The surface this nanobody covers is a largely helical patch on a bacterial nucleotidyltransferase, where lysines and arginines lie beside a few hydrophobic side chains. Every structure and binding outcome here comes from computation, not from measurement.

The target: MDDRKDFLDSLEALRNALKHEKEAKNSKLIAAGIAKLFETCFEYAWKLLKQEVNKSGIEAYSPRDTIKAAGRTGVLGDVELWLGFLEDRNLSMHDYIGISNDEYLKTIKAFVIEAGKL

The starting nanobody: EVQLVESGGGLVQPGGSLTLSCAASGFTSIIKQMAWYRQAPGKKRELVAGIFRDGFTIYMDSVKGRFTISRDNAKNSVYLQMNSLRAEDTAVYYCAAYTKRGGRSLDYWGQGTLVTVSS

Folding the sequences together gives this model.
């Protein structure tokens, strides 16, 4: 399995889903589809980051620890931005704690730009 | 090495238009994507729009429908057409190019061009 290929495929799928962002404002199904594709791509992205920090001899076992380690080793230039992506993903998974659809789409768009660097 | 030079900033009335340009030179073949950012006084720099090598574009909601990012591959340039400008669009606009070399991401930034939207 080529983890980089899986990541790139997931990023392409997310980018294609964002072509339908206008429809997502009127469809909970499309909005949920975009959110799910972001979650999948984020999972692959942090696994790539984990592989990169492992090259420096660092084992990280969570997305948060991986992102922090990636900042310390120079793999990521903007740790706070990536921690924000993680936080917003976690907030969107709660039924009663809101990140609005508009705010989440803003996060997902910024994520696509940053993930495209990997 | 990549060098980025922005141009096109200036003073404009609300509702007016400007076109920003960013010319890339050097080893431009390693550029994976380009983006425009802006930073208003006292605020953090924020993404405005991005464009991938294959032409896919992303716009933040605050500018979608008013701004258009485009790329001229022959000139290694990216443009930001800004229409229906508002006071909140006042900022220094930065061009960024994202590259990857030897397993490391290298970000290149221009010096910025000031856009002032004045009522």
């Amino acid at each position: 399995m080529d983890d980089r290929k899986d990541f790139l495929d997931s990023l392409e799928a997310l980018r294609n889903a964002l072509k339908h962002e206008k429809e997502a404002k009127n469809s909970k199904l499309i909005a949920a589809g975009i959110a799910k594709l972001f979650e999948t791509c984020f999972e692959y992205a942090w696994k790539l980051l984990k592989q990169e920090v492992n090259k420096s001899g660092i084992e990280a076992y969570s997305p948060r620890d991986t992102i922090k380690a990636a900042g310390r080793t120079g793999v990521l230039g903007d740790v706070e931005l990536w921690l924000g992506f993680l936080e917003d993903r976690n907030l969107s998974m709660h039924d009663y704690i809101g990140i609005s659809n508009d705010e989440y789409l803003k996060t997902i768009k910024a994520f696509v730009i940053e993930a495209g660097k990997l | 090495e990549v060098q980025l030079v922005e141009s096109g900033g200036g003073l404009v009335q609300p509702g007016g238009s400007l076109t920003l340009s960013c010319a890339a030179s050097g080893f431009t073949s390693i550029i994976k994507q380009m983006a425009w950012y802006r930073q208003a006084p006292g605020k953090k720099r924020e993404l405005v729009a991005g464009i991938f090598r294959d032409g896919f574009t992303i716009y933040m909601d605050s500018v979608k429908g008013r701004f258009t990012i485009s790329r001229d591959n022959a000139k290694n340039s990216v443009y930001l057409q800004m229409n229906s400008l508002r006071a909140e669009d006042t900022a220094v606009y930065y061009c960024a190019a994202y590259t990857k070399r030897g397993g490391r991401s290298l970000d290149y930034w221009g010096q910025g061009t000031l856009v002032t939207v004045s009522s």

Numbering runs sequentially along each chain, not by an antibody scheme. Each mutant is compared with the parent sequence, meaning the best design so far.

Q: The binder's Asp54, in CDR2, forms a salt bridge with target Arg15. What do you predict Asp54 to Gln does to target engagement?

A: Probably much weaker engagement. The prediction finds no reliable placement for this mutant, plausibly because a neutral amide cannot replace the charge pairing.

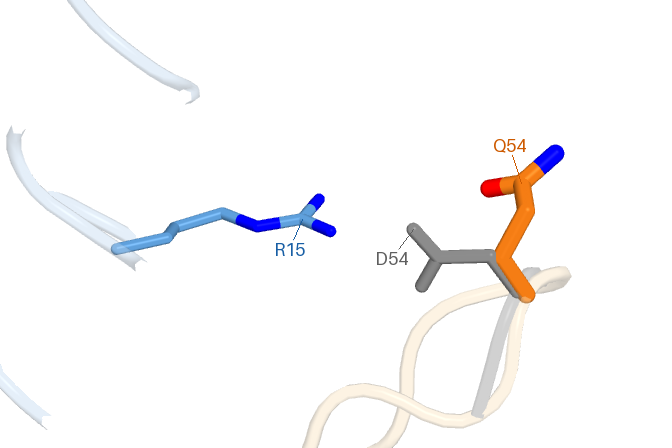
Asp54 to Gln, overlaid on the parent's pose near target Arg15, with the old side chain gray, the new one orange and target residues blue. Only one of the repeated predictions is pictured each time, with dashes for its possible hydrogen bonds; the text follows the consensus of the predictions, so the two can differ.

Q: The binder's Phe52, also in CDR2, rests against target Arg15 and Val112. Is binding impaired by Phe52 to Pro?

A: Yes, severely, in the prediction, and no convincing complex emerges. Proline removes the aromatic surface and may also distort the backbone.

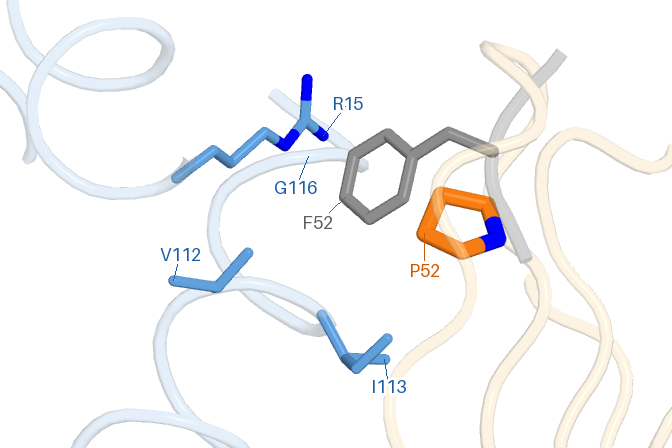
Phe52 to Pro, with target Arg15, Val112, Ile113 and Gly116.

Q: In CDR2, Phe56 lies against target Arg15 and Lys19, while the backbone of Tyr59 hydrogen-bonds to target Lys109. With Phe56 to Trp and Tyr59 to Leu, is binding tightened or loosened?

A: Greatly loosened, by the look of the model. The binding position becomes uncertain, and either edit could be responsible.

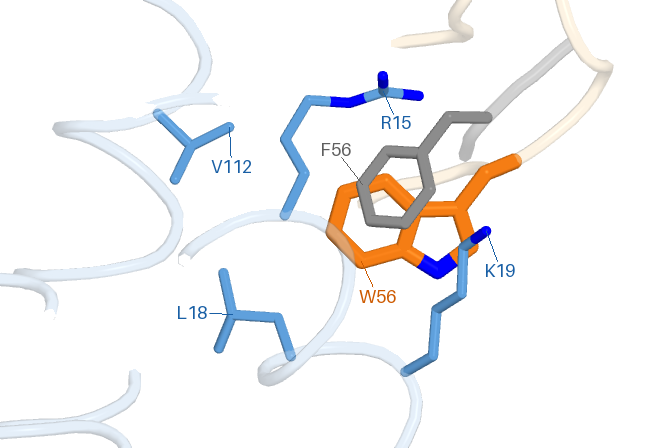
Phe56 to Trp, with target Arg15, Leu18, Lys19 and Val112.

Q: Tyr98, in CDR3, leans on target Lys117. Up, down or flat: where does Tyr98 to Asp send binding?

A: Far down, as computed, with no dependable pose. A negative charge near lysine sounds attractive, but losing the ring's packing probably costs more.

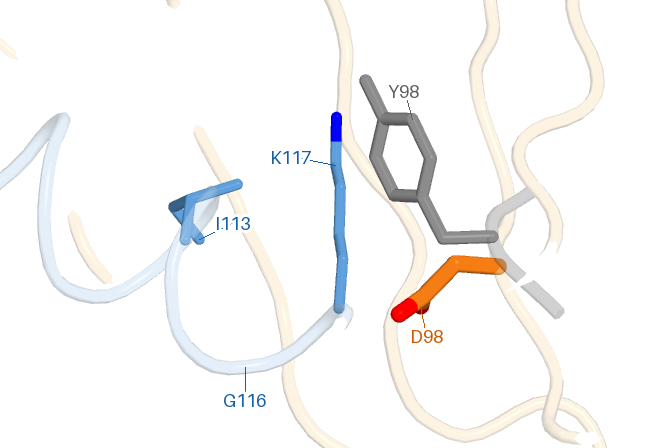
Tyr98 to Asp, with target Ile113, Gly116 and Lys117.

Q: The binder's Tyr59 meets target Lys109 through its backbone. What is your verdict on Tyr59 to Trp alone: a help, a hindrance or neither?

A: A major predicted hindrance, leaving no trustworthy docking. The contacts do not explain this, since tryptophan offers the same backbone.

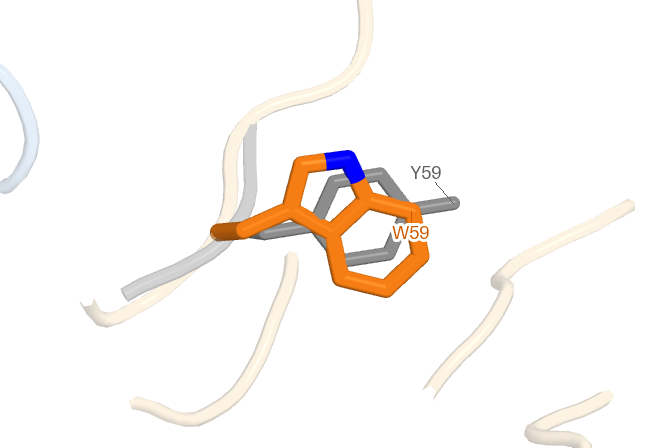
Tyr59 to Trp, overlaid on the parent's pose, with no target residue near enough to draw.

Q: Return to the binder's Tyr98, against target Lys117. What consequence do you expect from Tyr98 to His?

A: Stronger predicted engagement, so this mutant becomes the parent sequence. His98 keeps the packing and adds a hydrogen bond to Lys117. The binder's Lys32 now touches that lysine, and its Gln33 and Phe52 nestle against target Ile113, though its Ser105 loses a hydrogen bond to the Lys117 backbone. A smaller polar ring may let the surfaces settle closer.

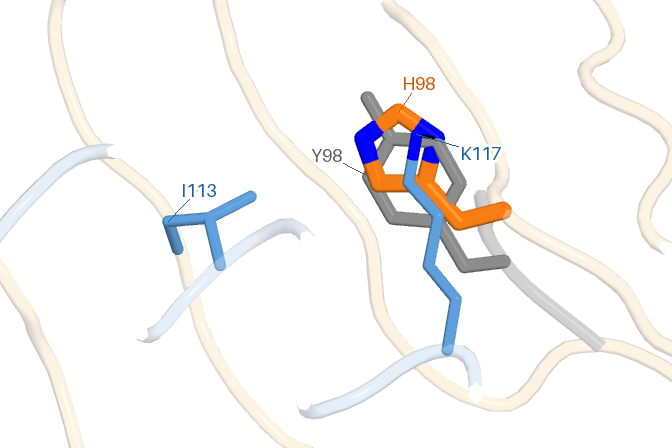
Tyr98 to His, with target Ile113 and Lys117.

Q: Met34, in CDR1, has no consistent contact with the target. Is binding impaired by Met34 to Phe?

A: Not at all; modelled binding is enhanced, and the edit is kept. Phe34 makes no steady contact either. The binder's Lys32 gains a hydrogen bond to the backbone of target Leu118, while the recently gained His98 hydrogen bond and Gln33 packing disappear. The benefit may be indirect, through how the loops are supported.

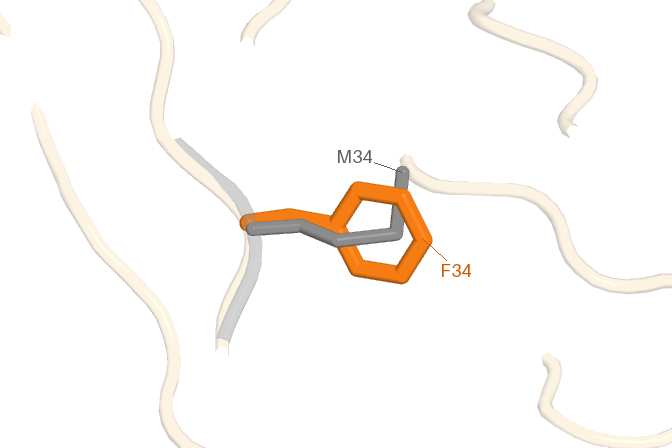
Met34 to Phe, with no target residue near enough to draw.

Q: The binder's Phe56 covers target Arg15 and Lys19. With Phe56 to Arg, is binding tightened or loosened?

A: Sharply loosened, the prediction suggests, with no settled pose. A positive charge is probably unwelcome beside these basic residues.

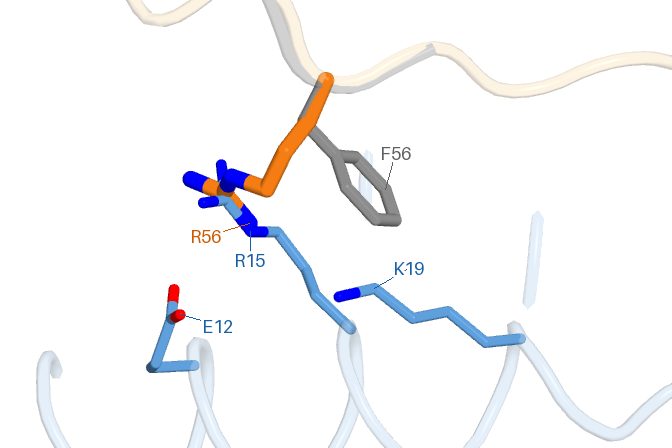
Phe56 to Arg, overlaid on the parent's pose, with target Glu12, Arg15 and Lys19.

Q: Lys100, in CDR3, touches target Leu118 and sits near the like charge of target Arg4. Does Lys100 to Ile leave binding up, down or flat?

A: Flat, as modelled, so the parent sequence stays. Ile100 has no lasting contact, while the binder's His98 gains a hydrogen bond to the backbone of target Lys117 and its Asp107 packs against that residue. Gains and losses may cancel.

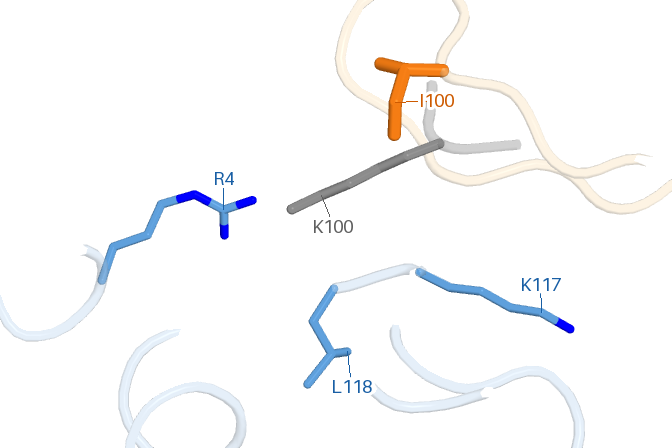
Lys100 to Ile, with target Arg4, Lys117 and Leu118.

Q: Asp107, in CDR3, forms a salt bridge with target Lys117. Would you call Asp107 to Tyr a help, a hindrance or neither?

A: A hindrance to predicted binding. Tyr107 lies against Lys117, and the binder's His98 hydrogen-bonds to that lysine's backbone, but these apparently do not repay the lost charge pair.

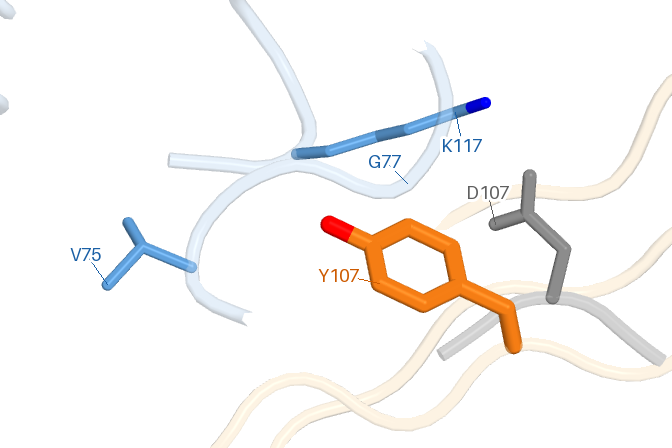
Asp107 to Tyr, with target Val75, Gly77 and Lys117.

Q: Ile58, in CDR2, contacts target Lys109, Val112 and Ile113, and the binder's His98 rests on target Lys117. What do you predict for Ile58 to Val with His98 to Trp?

A: Much weaker engagement is expected. Val58 no longer reaches Val112, Trp98 still touches Lys117, and the binder's Lys32 loses its hydrogen bond to target Leu118. Thinner packing at 58 or excess bulk at 98 could each be responsible.

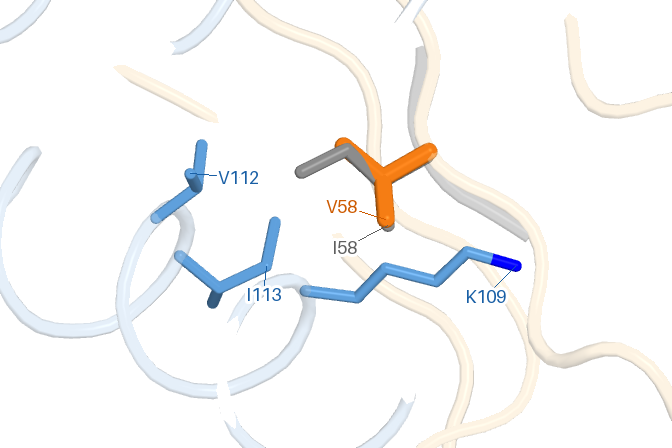
Ile58 to Val, with target Lys109, Val112 and Ile113.

Q: Lys32, in CDR1, hydrogen-bonds to the backbone of target Leu118 and sits near target Arg4; Leu106, in CDR3, has no regular contact. Is binding impaired by Lys32 to Glu with Leu106 to Tyr?

A: No, it is predicted to improve, and both edits enter the parent sequence. Neither new residue touches the target consistently. The binder's Asp107 gains packing against target Lys117, and its Lys100 stops packing against Leu118. Relief of repulsion from Arg4 is plausible, but neither edit is tested alone.

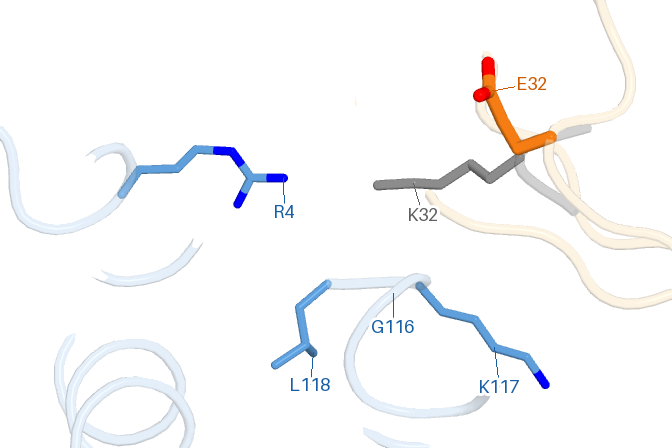
Lys32 to Glu, with target Arg4, Gly116, Lys117 and Leu118.

Q: The binder's Phe56 still spans target Arg15 and Lys19. Does Phe56 to Ile tighten or loosen binding?

A: It loosens it, going by the model. Ile56 keeps only Lys19, although the binder's His98 gains a hydrogen bond to the backbone of target Lys117. The smaller, branched side chain seems unable to cover what the ring does.

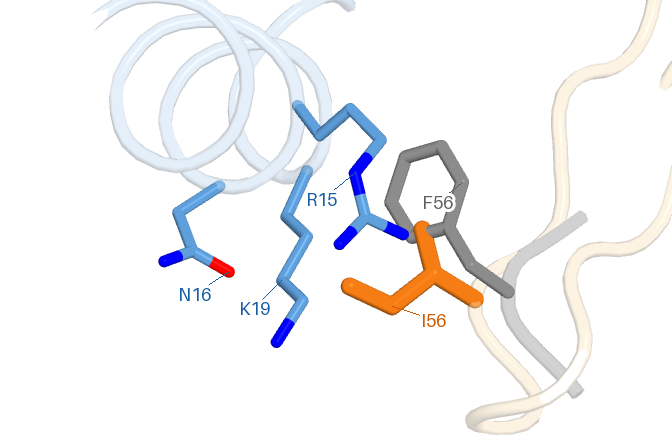
Phe56 to Ile, with target Arg15, Asn16 and Lys19.

Q: The binder's Phe52 now contacts target Arg15, Val112 and Ile113. Up, down or flat for Phe52 to Trp?

A: Down, in the prediction. Trp52 retains Arg15 and Val112, but both it and the binder's Ile58 lose Ile113. The larger ring may push the surfaces apart.

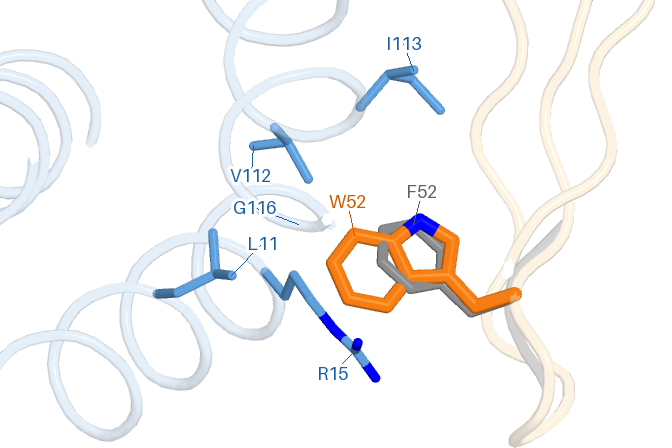
Phe52 to Trp, with target Leu11, Arg15, Val112, Ile113 and Gly116.

Q: Starting from those same contacts, what is your verdict on Phe52 to Leu: a help, a hindrance or neither?

A: A large hindrance, as computed. Leu52 reaches only target Arg15, and the binder's framework Met60 loses target Lys106. With proline and tryptophan also faring worse, this site appears to suit phenylalanine's size and flat shape.

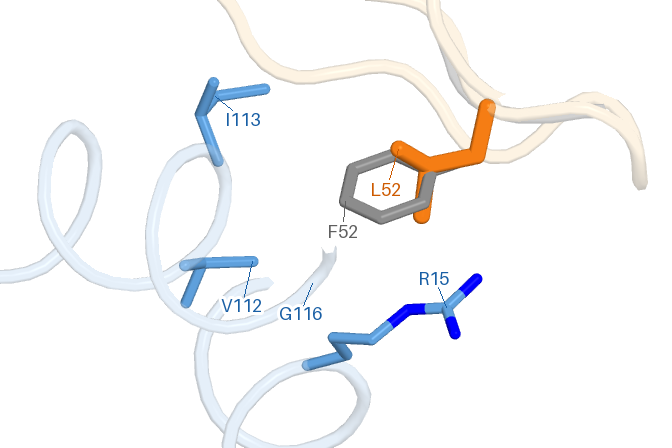
Phe52 to Leu, with target Arg15, Val112, Ile113 and Gly116.

Q: The binder's Lys100, still near target Arg4, now hydrogen-bonds to the backbone of target Leu118. What do you predict for Lys100 to Tyr?

A: About the same modelled engagement, so the edit is not kept. Tyr100 hydrogen-bonds to the backbones of target Gly116, Lys117 and Leu118, and packs against Lys117 and Leu118. Such bonds at the chain's end may merely replace bonds to water.

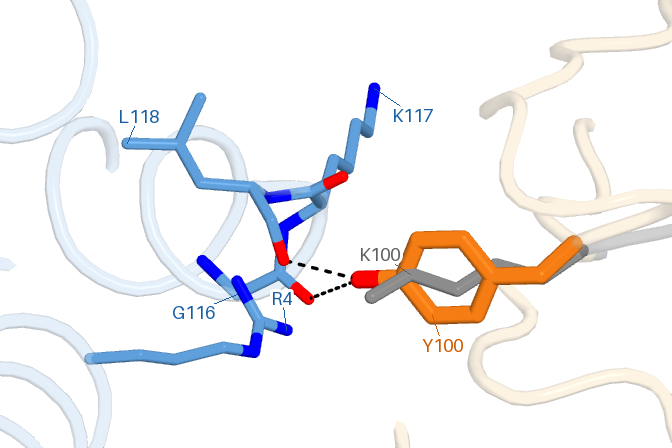
Lys100 to Tyr, with target Arg4, Gly116, Lys117 and Leu118.

The best design of the series carries Lys32 to Glu, Met34 to Phe, Tyr98 to His and Leu106 to Tyr. Its predicted binding ranks far above the start, and its interface is modelled with confidence.

Its sequence: EVQLVESGGGLVQPGGSLTLSCAASGFTSIIEQFAWYRQAPGKKRELVAGIFRDGFTIYMDSVKGRFTISRDNAKNSVYLQMNSLRAEDTAVYYCAAHTKRGGRSYDYWGQGTLVTVSS

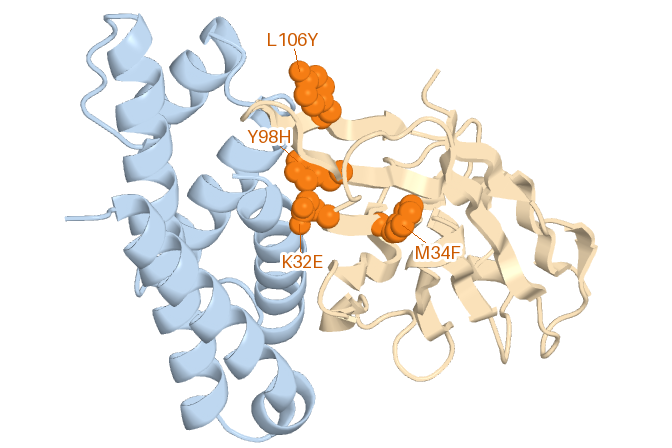
The final complex, with the target pale blue, the binder pale orange and side chains that differ from the start as orange spheres.

So what does this target want? The predictions favor a CDR2 with phenylalanine at 52 against target Arg15, Val112 and Ile113, aspartate at 54 paired with Arg15, and phenylalanine at 56 across Arg15 and Lys19. They also favor keeping the binder's Tyr59 and, less certainly, Ile58, which is changed only alongside another edit.

Around target Lys117, they favor a compact polar ring at binder position 98 and an acid at 107. Phenylalanine at 34 and the combination of Glu32 and Tyr106 help without steady target contact, while position 100 accepts lysine, isoleucine or tyrosine about equally. They argue against removing the salt bridges at 54 and 107, resizing the rings at 52 and 56, or placing arginine at 56 or aspartate at 98.